# Redesigning a minibinder against the flagellar secretion chaperone FliS

The target was FliS from unclassified Rickettsiales, possibly just one domain of it.

Target sequence: MYINKAKAIKKYNNTEISANLTKSSFEIVEAVLIELQRSMEIVSEISIQKKIEEKDRIRRNSNFSKACTAIYALQTSLDFEKGGSIATKLFQVYEFCRKQLIKAFTKKVVEGIKRAISTLNYIIIAWKELNGKNATN

Starting binder: NIKERFLKIFKRILEEFKEFLEELYEDFEDFLNDDDDDDDDDDDDKDEIRDDFKDALYNMYENMKKALIKIWKRLFQ

Structure prediction before any mutation:
Amino acid sequence: MYINKAKAIKKYNNTEISANLTKSSFEIVEAVLIELQRSMEIVSEISIQKKIEEKDRIRRNSNFSKACTAIYALQTSLDFEKGGSIATKLFQVYEFCRKQLIKAFTKKVVEGIKRAISTLNYIIIAWKELNGKNATN
Amino acid sequence: NIKERFLKIFKRILEEFKEFLEELYEDFEDFLNDDDDDDDDDDDDKDEIRDDFKDALYNMYENMKKALIKIWKRLFQ
């Protein structure tokens, strides 16, 4: 077993969960990406409120949890051996999402999370094109 | 024997997820303590944010456990 737990940069080496992505796997990744983006939008929207009511605090915390879980699933699903530089770039985007989520949660600063949401939109479009090609048979 | 193999896999998944949660908490503490004005707010505000973050982490861990139990029930009923 030559998996080393090291710094954040070496985390992408630990995400070699060997699953060749199939057609249904691409649809799962698309769904997780959309859930991540939606959850981040909700966290961003609530975090900028001057006074966060209890129901909104619960909703923010729930969507923060959903977003971070989605990031975990996306990062652990990356195949760096087959994906090469694309997998590395995606890992870095997900790291940016994670850090901006925490910043919005703790500092009520949402400029970065809005940039992350915009970046995710390009990724979602690319994944939809892949699924569209597979869905047409 | 099959049950023992799946228990091993589930325990490993939970341990790796726990490590991810620990990294989330470390990043959170770094952001919380890396304020350029360290006494802008009192310690009660930081404690409230800390409690909220811990609740979010607890929910993540419990939801992962529930997902694994659901898979277990489908496999072994």

All structures and shifts in binding described here were predicted by computation, and none was measured.

## Step 1: p.Ile49Met and p.Asp52Ala

With p.Ile49Met and p.Asp52Ala in the binder's second helix, computed binding went down. Ile49 had rested against target Phe105 and Thr106, while Asp52 formed salt bridges with target Arg57 and Arg60. Alanine cannot pair with those charges, a plausible cost, but the variant could not be placed reliably. The starting design remained the parent.

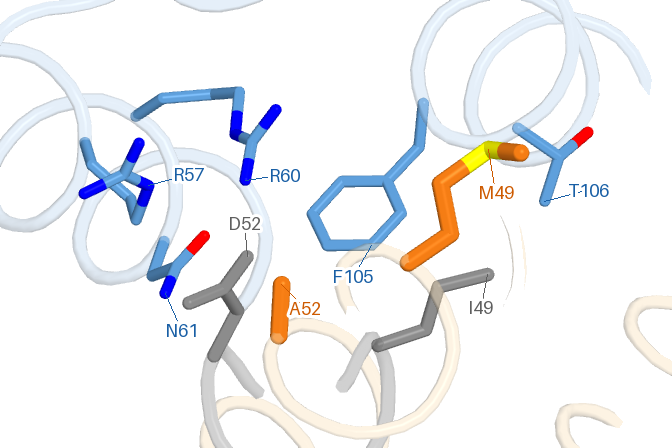
Changes p.Asp52Ala and p.Ile49Met near target Arg57, Arg60 and Phe105, with old side chains gray, new ones orange and target residues blue. Here and below, any dashes link polar atoms that lie close in one sampled model; the description keeps to bonds found in a majority of the models.

## Step 2: p.Glu19Gln, p.Phe20Trp and p.Asn59Gln

Combining p.Glu19Gln, p.Phe20Trp and p.Asn59Gln left computed binding about level, so the parent stayed. In the first helix, Trp20 covered target Cys68, Tyr72 and Arg98 as phenylalanine had, suggesting room for a larger ring but little reward. Gln19 made no lasting contact, and Gln59 in the second helix only grazed the target.

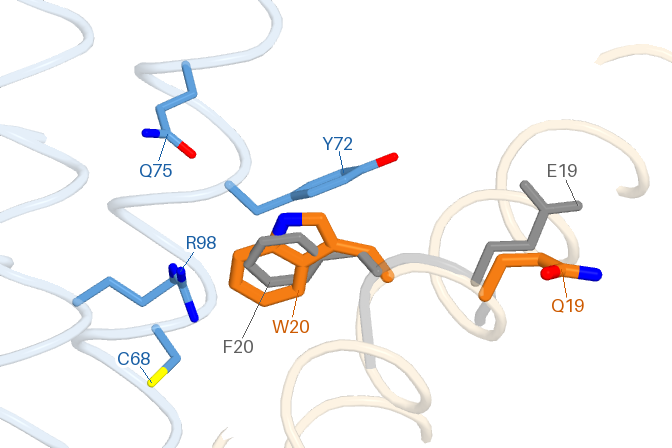
Changes p.Phe20Trp and p.Glu19Gln, with the old binder overlaid on the new pose beside target Cys68, Tyr72 and Arg98.

## Step 3: p.Asp34Trp and p.Met60Tyr

Computed binding went down sharply with p.Asp34Trp and p.Met60Tyr, and both were discarded. Loop residue Asp34 had only brushed target Lys107, whereas Met60 in the second helix lay against target Ser65 and Cys68. A rigid ring may not fit where flexible methionine did, though the variant's placement was too uncertain to blame either change.

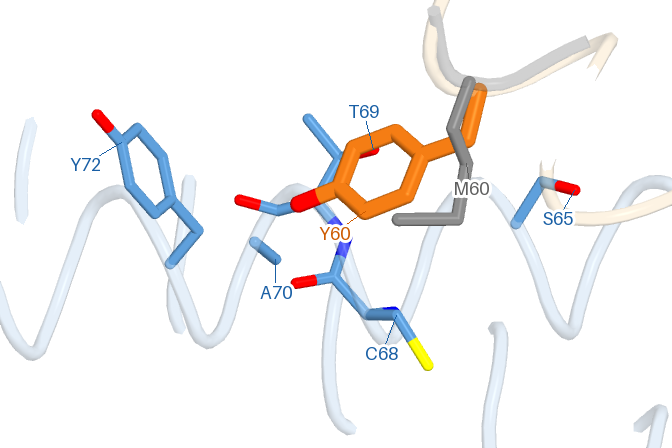
Change p.Met60Tyr, overlaid on the parent's pose near target Ser65, Cys68 and Tyr72.

## Step 4: p.Asp35Tyr and p.Ile49Asn

The pair p.Asp35Tyr and p.Ile49Asn sent computed binding down and was dropped. Asp35 in the loop had no persistent partner. Asparagine at 49 put a polar amide where isoleucine had met target Phe105 and Thr106, probably a poor match for that largely nonpolar patch. No trustworthy pose emerged to confirm this.

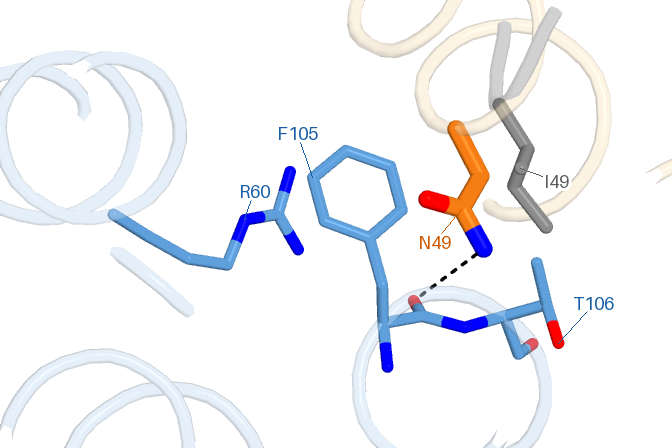
Change p.Ile49Asn beside target Arg60, Phe105 and Thr106.

## Step 5: p.Phe28Ser and p.Asp41Tyr

With p.Phe28Ser and p.Asp41Tyr, computed binding went up by a large margin, making this the new parent. Phe28 in the first helix had leaned on target Thr106, which serine only skimmed. In the loop, Tyr41 lightly touched target Thr106, Lys107 and Lys108, where aspartate had held nothing.

Binder Leu32 now reached Thr106, and binder Asp27 gained contact with target Ile102 and a salt bridge to target Lys99. Removing the bulky ring may have let the helix settle better, although the tyrosine could also have contributed.

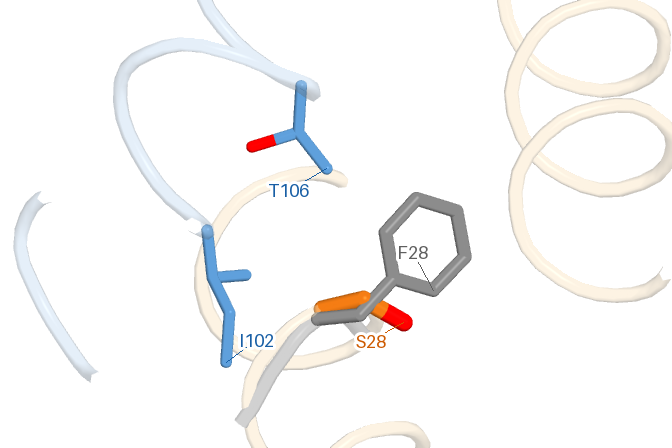
Change p.Phe28Ser, with the old binder overlaid on the new pose near target Ile102 and Thr106.

## Step 6: p.Leu24Ser and p.Lys54Leu

Computed binding hardly moved with p.Leu24Ser and p.Lys54Leu, and neither was kept. In the first helix, Ser24 traded leucine's packing against target Cys68, Arg98 and Ile102 for a hydrogen bond to Arg98. Binder Phe20 reached target Ile71, but binder Asp27 lost its Lys99 and Ile102 contacts, so gains and losses perhaps cancelled. Position 54 in the second helix stayed clear of the target.

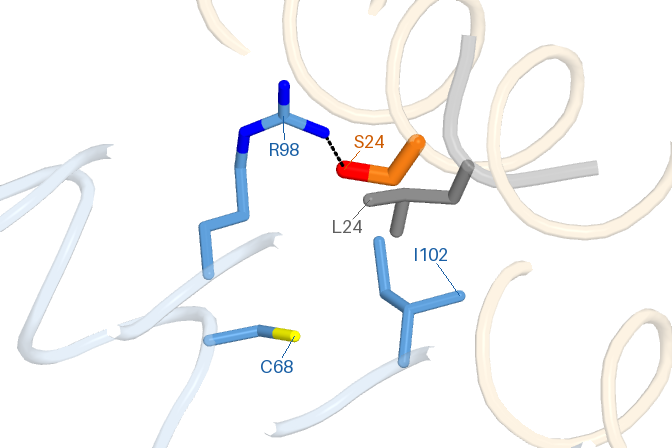
Change p.Leu24Ser beside target Cys68, Arg98 and Ile102.

## Step 7: p.Phe20Met and p.Ala56Val

Introducing p.Phe20Met and p.Ala56Val made no real difference to computed binding, and the parent stood. Met20 retained target Cys68 and Tyr72 but lost Arg98. In the second helix, Val56 pressed against target Asn61, Phe64 and Phe105, where alanine had made only glancing contacts. Better filling there may have offset the loss of the ring at 20.

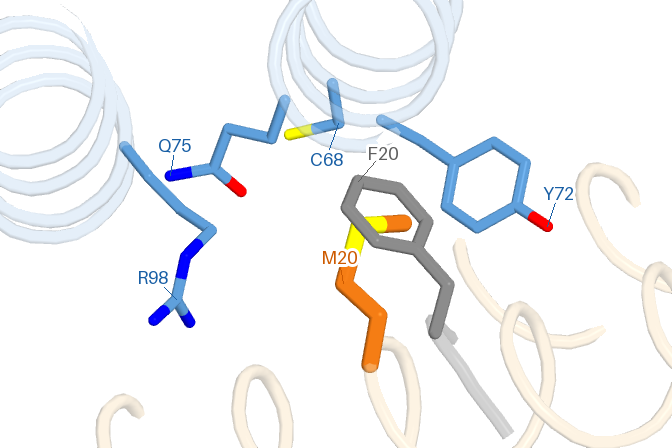
Change p.Phe20Met among target Cys68, Tyr72 and Arg98.

## Step 8: p.Ile49Val and p.Ala56Val

Computed binding went up when p.Ile49Val accompanied p.Ala56Val, and both were carried forward. Val49 preserved the contacts with target Phe105 and Thr106, remaining nonpolar and branched near the backbone like isoleucine, unlike the methionine and asparagine tried earlier. Val56 sat against target Asn61 and Phe64, and binder Tyr41 gained a hydrogen bond to the Thr106 backbone. A snugger fit seemed likely, though neither valine was tested alone.

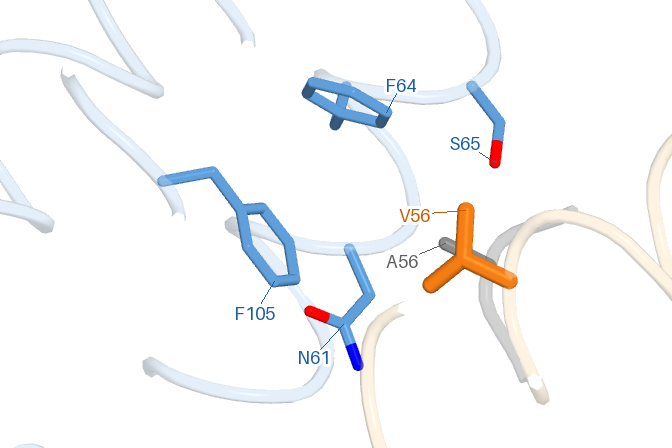
Change p.Ala56Val near target Asn61, Phe64 and Phe105.

## Step 9: p.Asp39Val and p.Glu48Asp

After p.Asp39Val and p.Glu48Asp, computed binding was essentially unchanged, so the parent stayed. Loop residue Val39 lay against target Lys107, which aspartate had merely brushed, but this brought no evident benefit. Position 48 in the second helix had no stable partner with either acid.

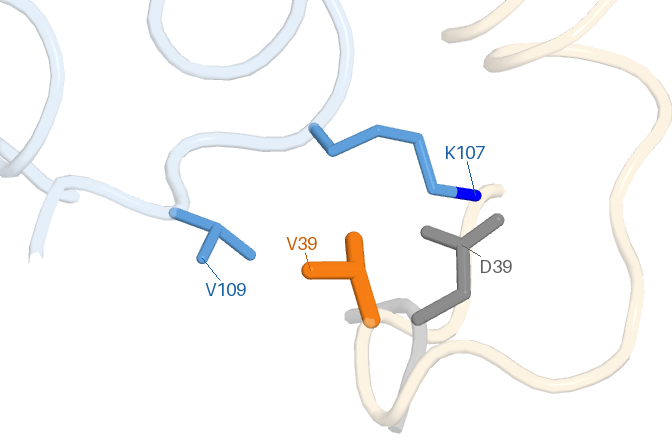
Change p.Asp39Val near target Lys107 and Val109.

## Step 10: p.Glu23Gln and p.Asp52Glu

Together, p.Glu23Gln and p.Asp52Glu pushed computed binding up and gave the next parent. Glu52 kept the salt bridges to target Arg57 and Arg60, gave up contact with Phe105 and added a hydrogen bond to Asn61. Its extra methylene probably helped the carboxylate reach this polar cluster. Position 23 in the first helix only grazed target Arg98 before and after, making it the less likely contributor.

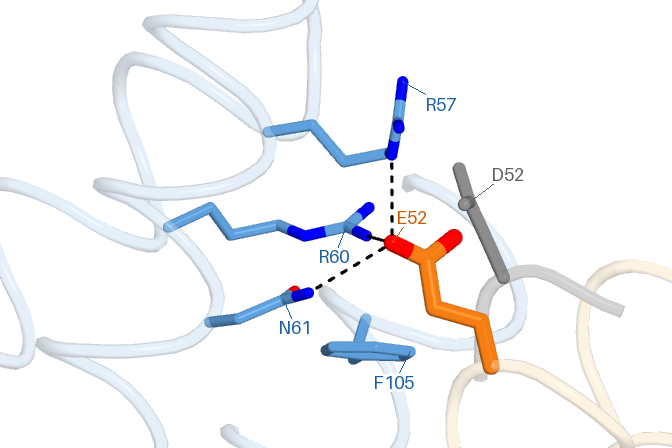
Change p.Asp52Glu among target Arg57, Arg60, Asn61 and Phe105.

## Step 11: p.Leu7Ala and p.Glu22Lys

Computed binding held steady with p.Leu7Ala and p.Glu22Lys, which were not retained. Neither first-helix position engaged the target before or after, probably why even a charge reversal mattered so little.

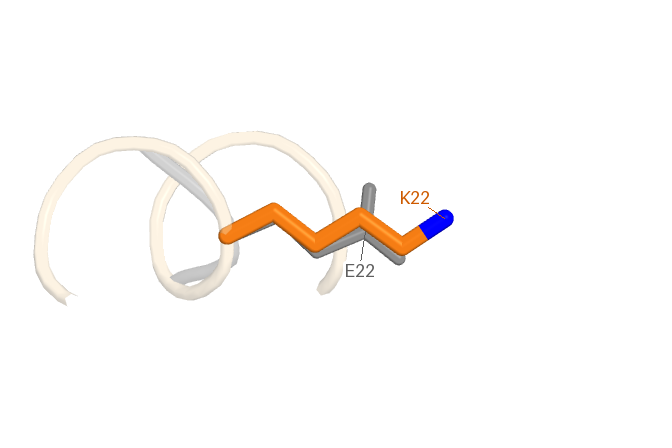
Change p.Glu22Lys, with no target residue near enough to draw.

## Step 12: p.Asp39Val and p.Lys70Arg

Pairing p.Asp39Val with p.Lys70Arg left computed binding much as it was, and the parent too. Val39 skimmed target Lys107 and Lys108, where aspartate had no lasting contact, while position 70 in the second helix stayed out of the interface.

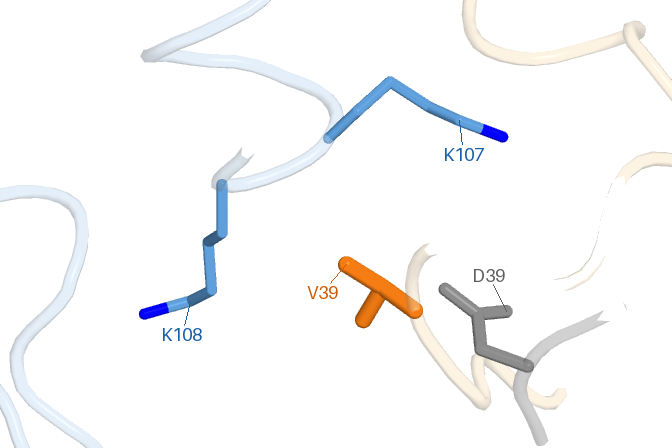
Change p.Asp39Val near target Lys107 and Lys108.

## Step 13: p.Leu24Ser, p.Asp38Gly and p.Asp39Val

With p.Leu24Ser, p.Asp38Gly and p.Asp39Val, computed binding went up, and the variant became the parent. Ser24 again exchanged packing for a hydrogen bond to target Arg98. Both loop aspartates had been unengaged. Now Gly38 brushed target Lys107 and Val109, while Val39 formed a main-chain hydrogen bond with the Lys107 backbone and lay against Lys108. Binder Asp34 also bonded to Lys107, and binder Asp37 reached target Lys103.

Ser24 and Val39 had each appeared before without a gain. Glycine's flexibility may have let the loop lie along the target, but only the combination was tested.

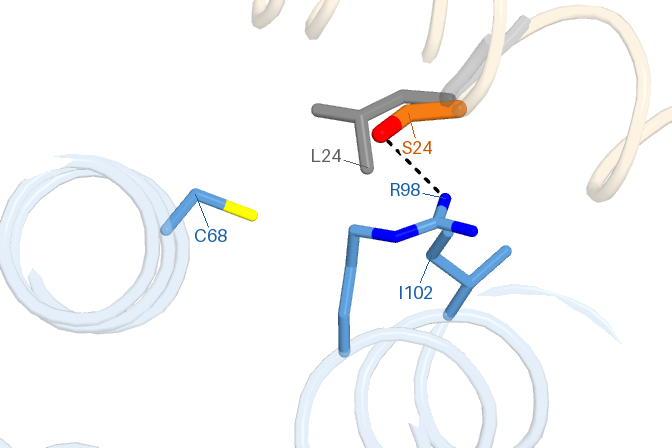
Change p.Leu24Ser beside target Cys68, Arg98 and Ile102.

## Step 14: p.Phe6Tyr, p.Phe31Trp and p.Phe53His

Computed binding went down steeply with p.Phe6Tyr, p.Phe31Trp and p.Phe53His, so the parent was kept. Position 6 in the first helix remained outside the interface. Further along, Trp31 kept target Ile102 and Lys103 but swapped Lys99 for Lys107. In the second helix, His53 kept target Phe64 and Phe105 but swapped Ile102 for Thr106.

The binder moved on the target, losing the backbone pairing of Val39 with Lys107 and the contact of Asp37 with Lys103. Extra bulk at 31, polarity at 53, or both may have unseated it.

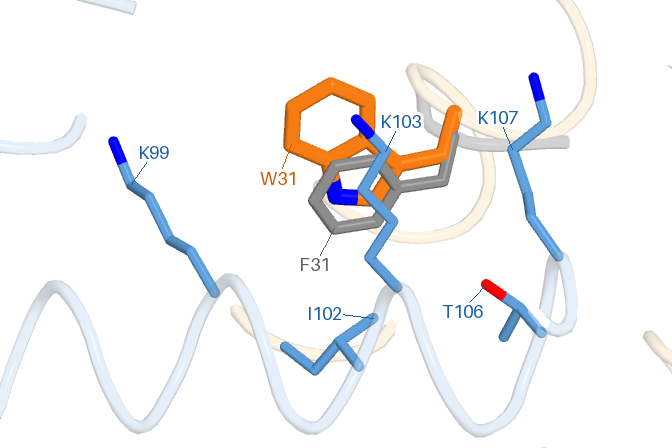
Change p.Phe31Trp, with the old binder overlaid on the new pose near target Lys99, Ile102, Lys103 and Lys107.

## Step 15: p.Glu16Lys and p.Asp51Lys

The charge reversals p.Glu16Lys and p.Asp51Lys had little effect on computed binding and were set aside. Lys16 in the first helix lay against target Tyr72 more fully than glutamate had, and binder Met64 also reached that ring. Position 51 in the second helix stayed unengaged. The contacts did not explain why the extra packing brought no gain.

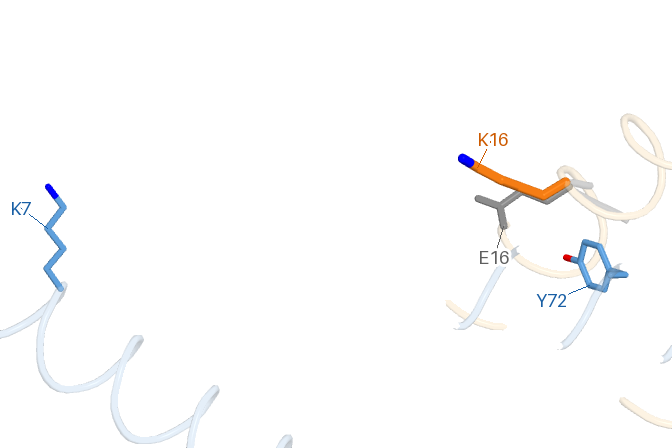
Change p.Glu16Lys near target Lys7 and Tyr72.

## Step 16: p.Ser24Leu, p.Gly38Asp and p.Val56Ala

Restoring starting residues through p.Ser24Leu, p.Gly38Asp and p.Val56Ala drove computed binding far down, and the parent stood. Leu24 regained its packing in place of the hydrogen bond to target Arg98. Ala56 only skimmed target Phe64, where valine had met Asn61, Phe64 and Phe105. Asp38 lost glycine's light contacts, and binder Asp37 let go of target Lys103 and Lys107. Since exchanging leucine for serine had mattered little in step 6, the loop and position 56 were the likelier causes.

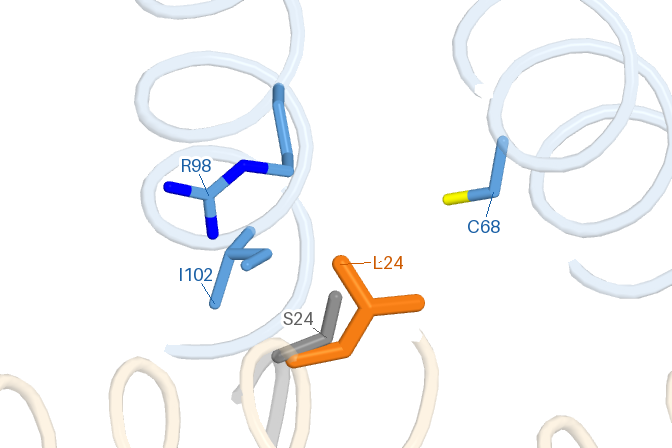
Change p.Ser24Leu beside target Cys68, Arg98 and Ile102.

## Step 17: p.Asp36Gly and p.Asp40Asn

Computed binding stayed about the same with p.Asp36Gly and p.Asp40Asn, and neither was adopted. These loop aspartates had no stable partners, and of their replacements only Asn40 brushed the target, at Lys107. Their charges appeared dispensable.

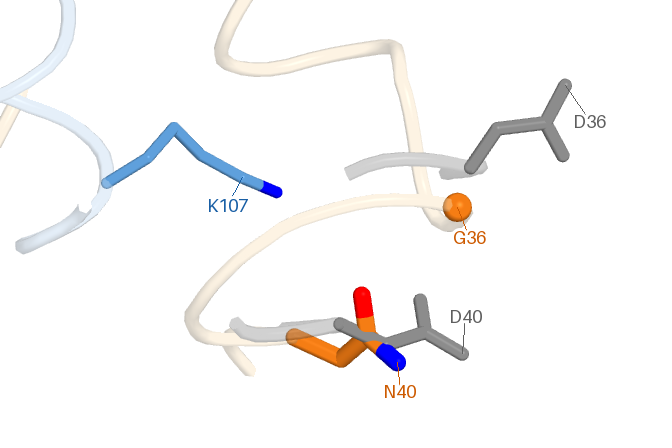
Changes p.Asp40Asn and p.Asp36Gly near target Lys107.

## The final design and what FliS favored

The best design came from step 13, with a confidently modelled interface and computed binding far above the start. It carried p.Glu23Gln, p.Leu24Ser, p.Phe28Ser, p.Asp38Gly, p.Asp39Val, p.Asp41Tyr, p.Ile49Val, p.Asp52Glu and p.Ala56Val.

Final binder: NIKERFLKIFKRILEEFKEFLEQSYEDSEDFLNDDDDGVDYDDDDKDEVRDEFKDVLYNMYENMKKALIKIWKRLFQ

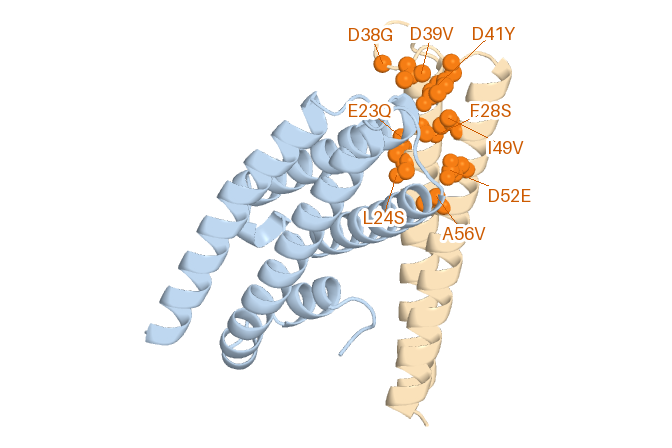
The final complex, with the target pale blue, the binder pale orange and side chains that differ from the start as orange spheres.

The predictions favored nonpolar side chains of moderate size across the target's helices. Binder Phe17 and Phe20 covered target Tyr72, with position 20 also tolerating tryptophan or methionine. Binder Phe31 and Phe53 met target Ile102, Met60 met Phe64 and Cys68, and Val49 and Val56 lay against Thr106 and Phe64 respectively.

Around that core, they favored polar partners for the target's basic residues: binder Glu52 for Arg57 and Arg60, Ser24 and Asp27 for Arg98, and Asp37 for Lys103. Small Ser28 paired with Tyr41 near target Thr106 did well, as did a loop with Gly38 and Val39 whose backbone could bond to target Lys107.

The predictions argued against larger rings at binder positions 31, 34 and 60, histidine at 53, methionine or asparagine at 49, losing the acid at 52, and reverting 38 and 56. Each was tested only alongside other changes, so these cautions apply most firmly to the combinations tried.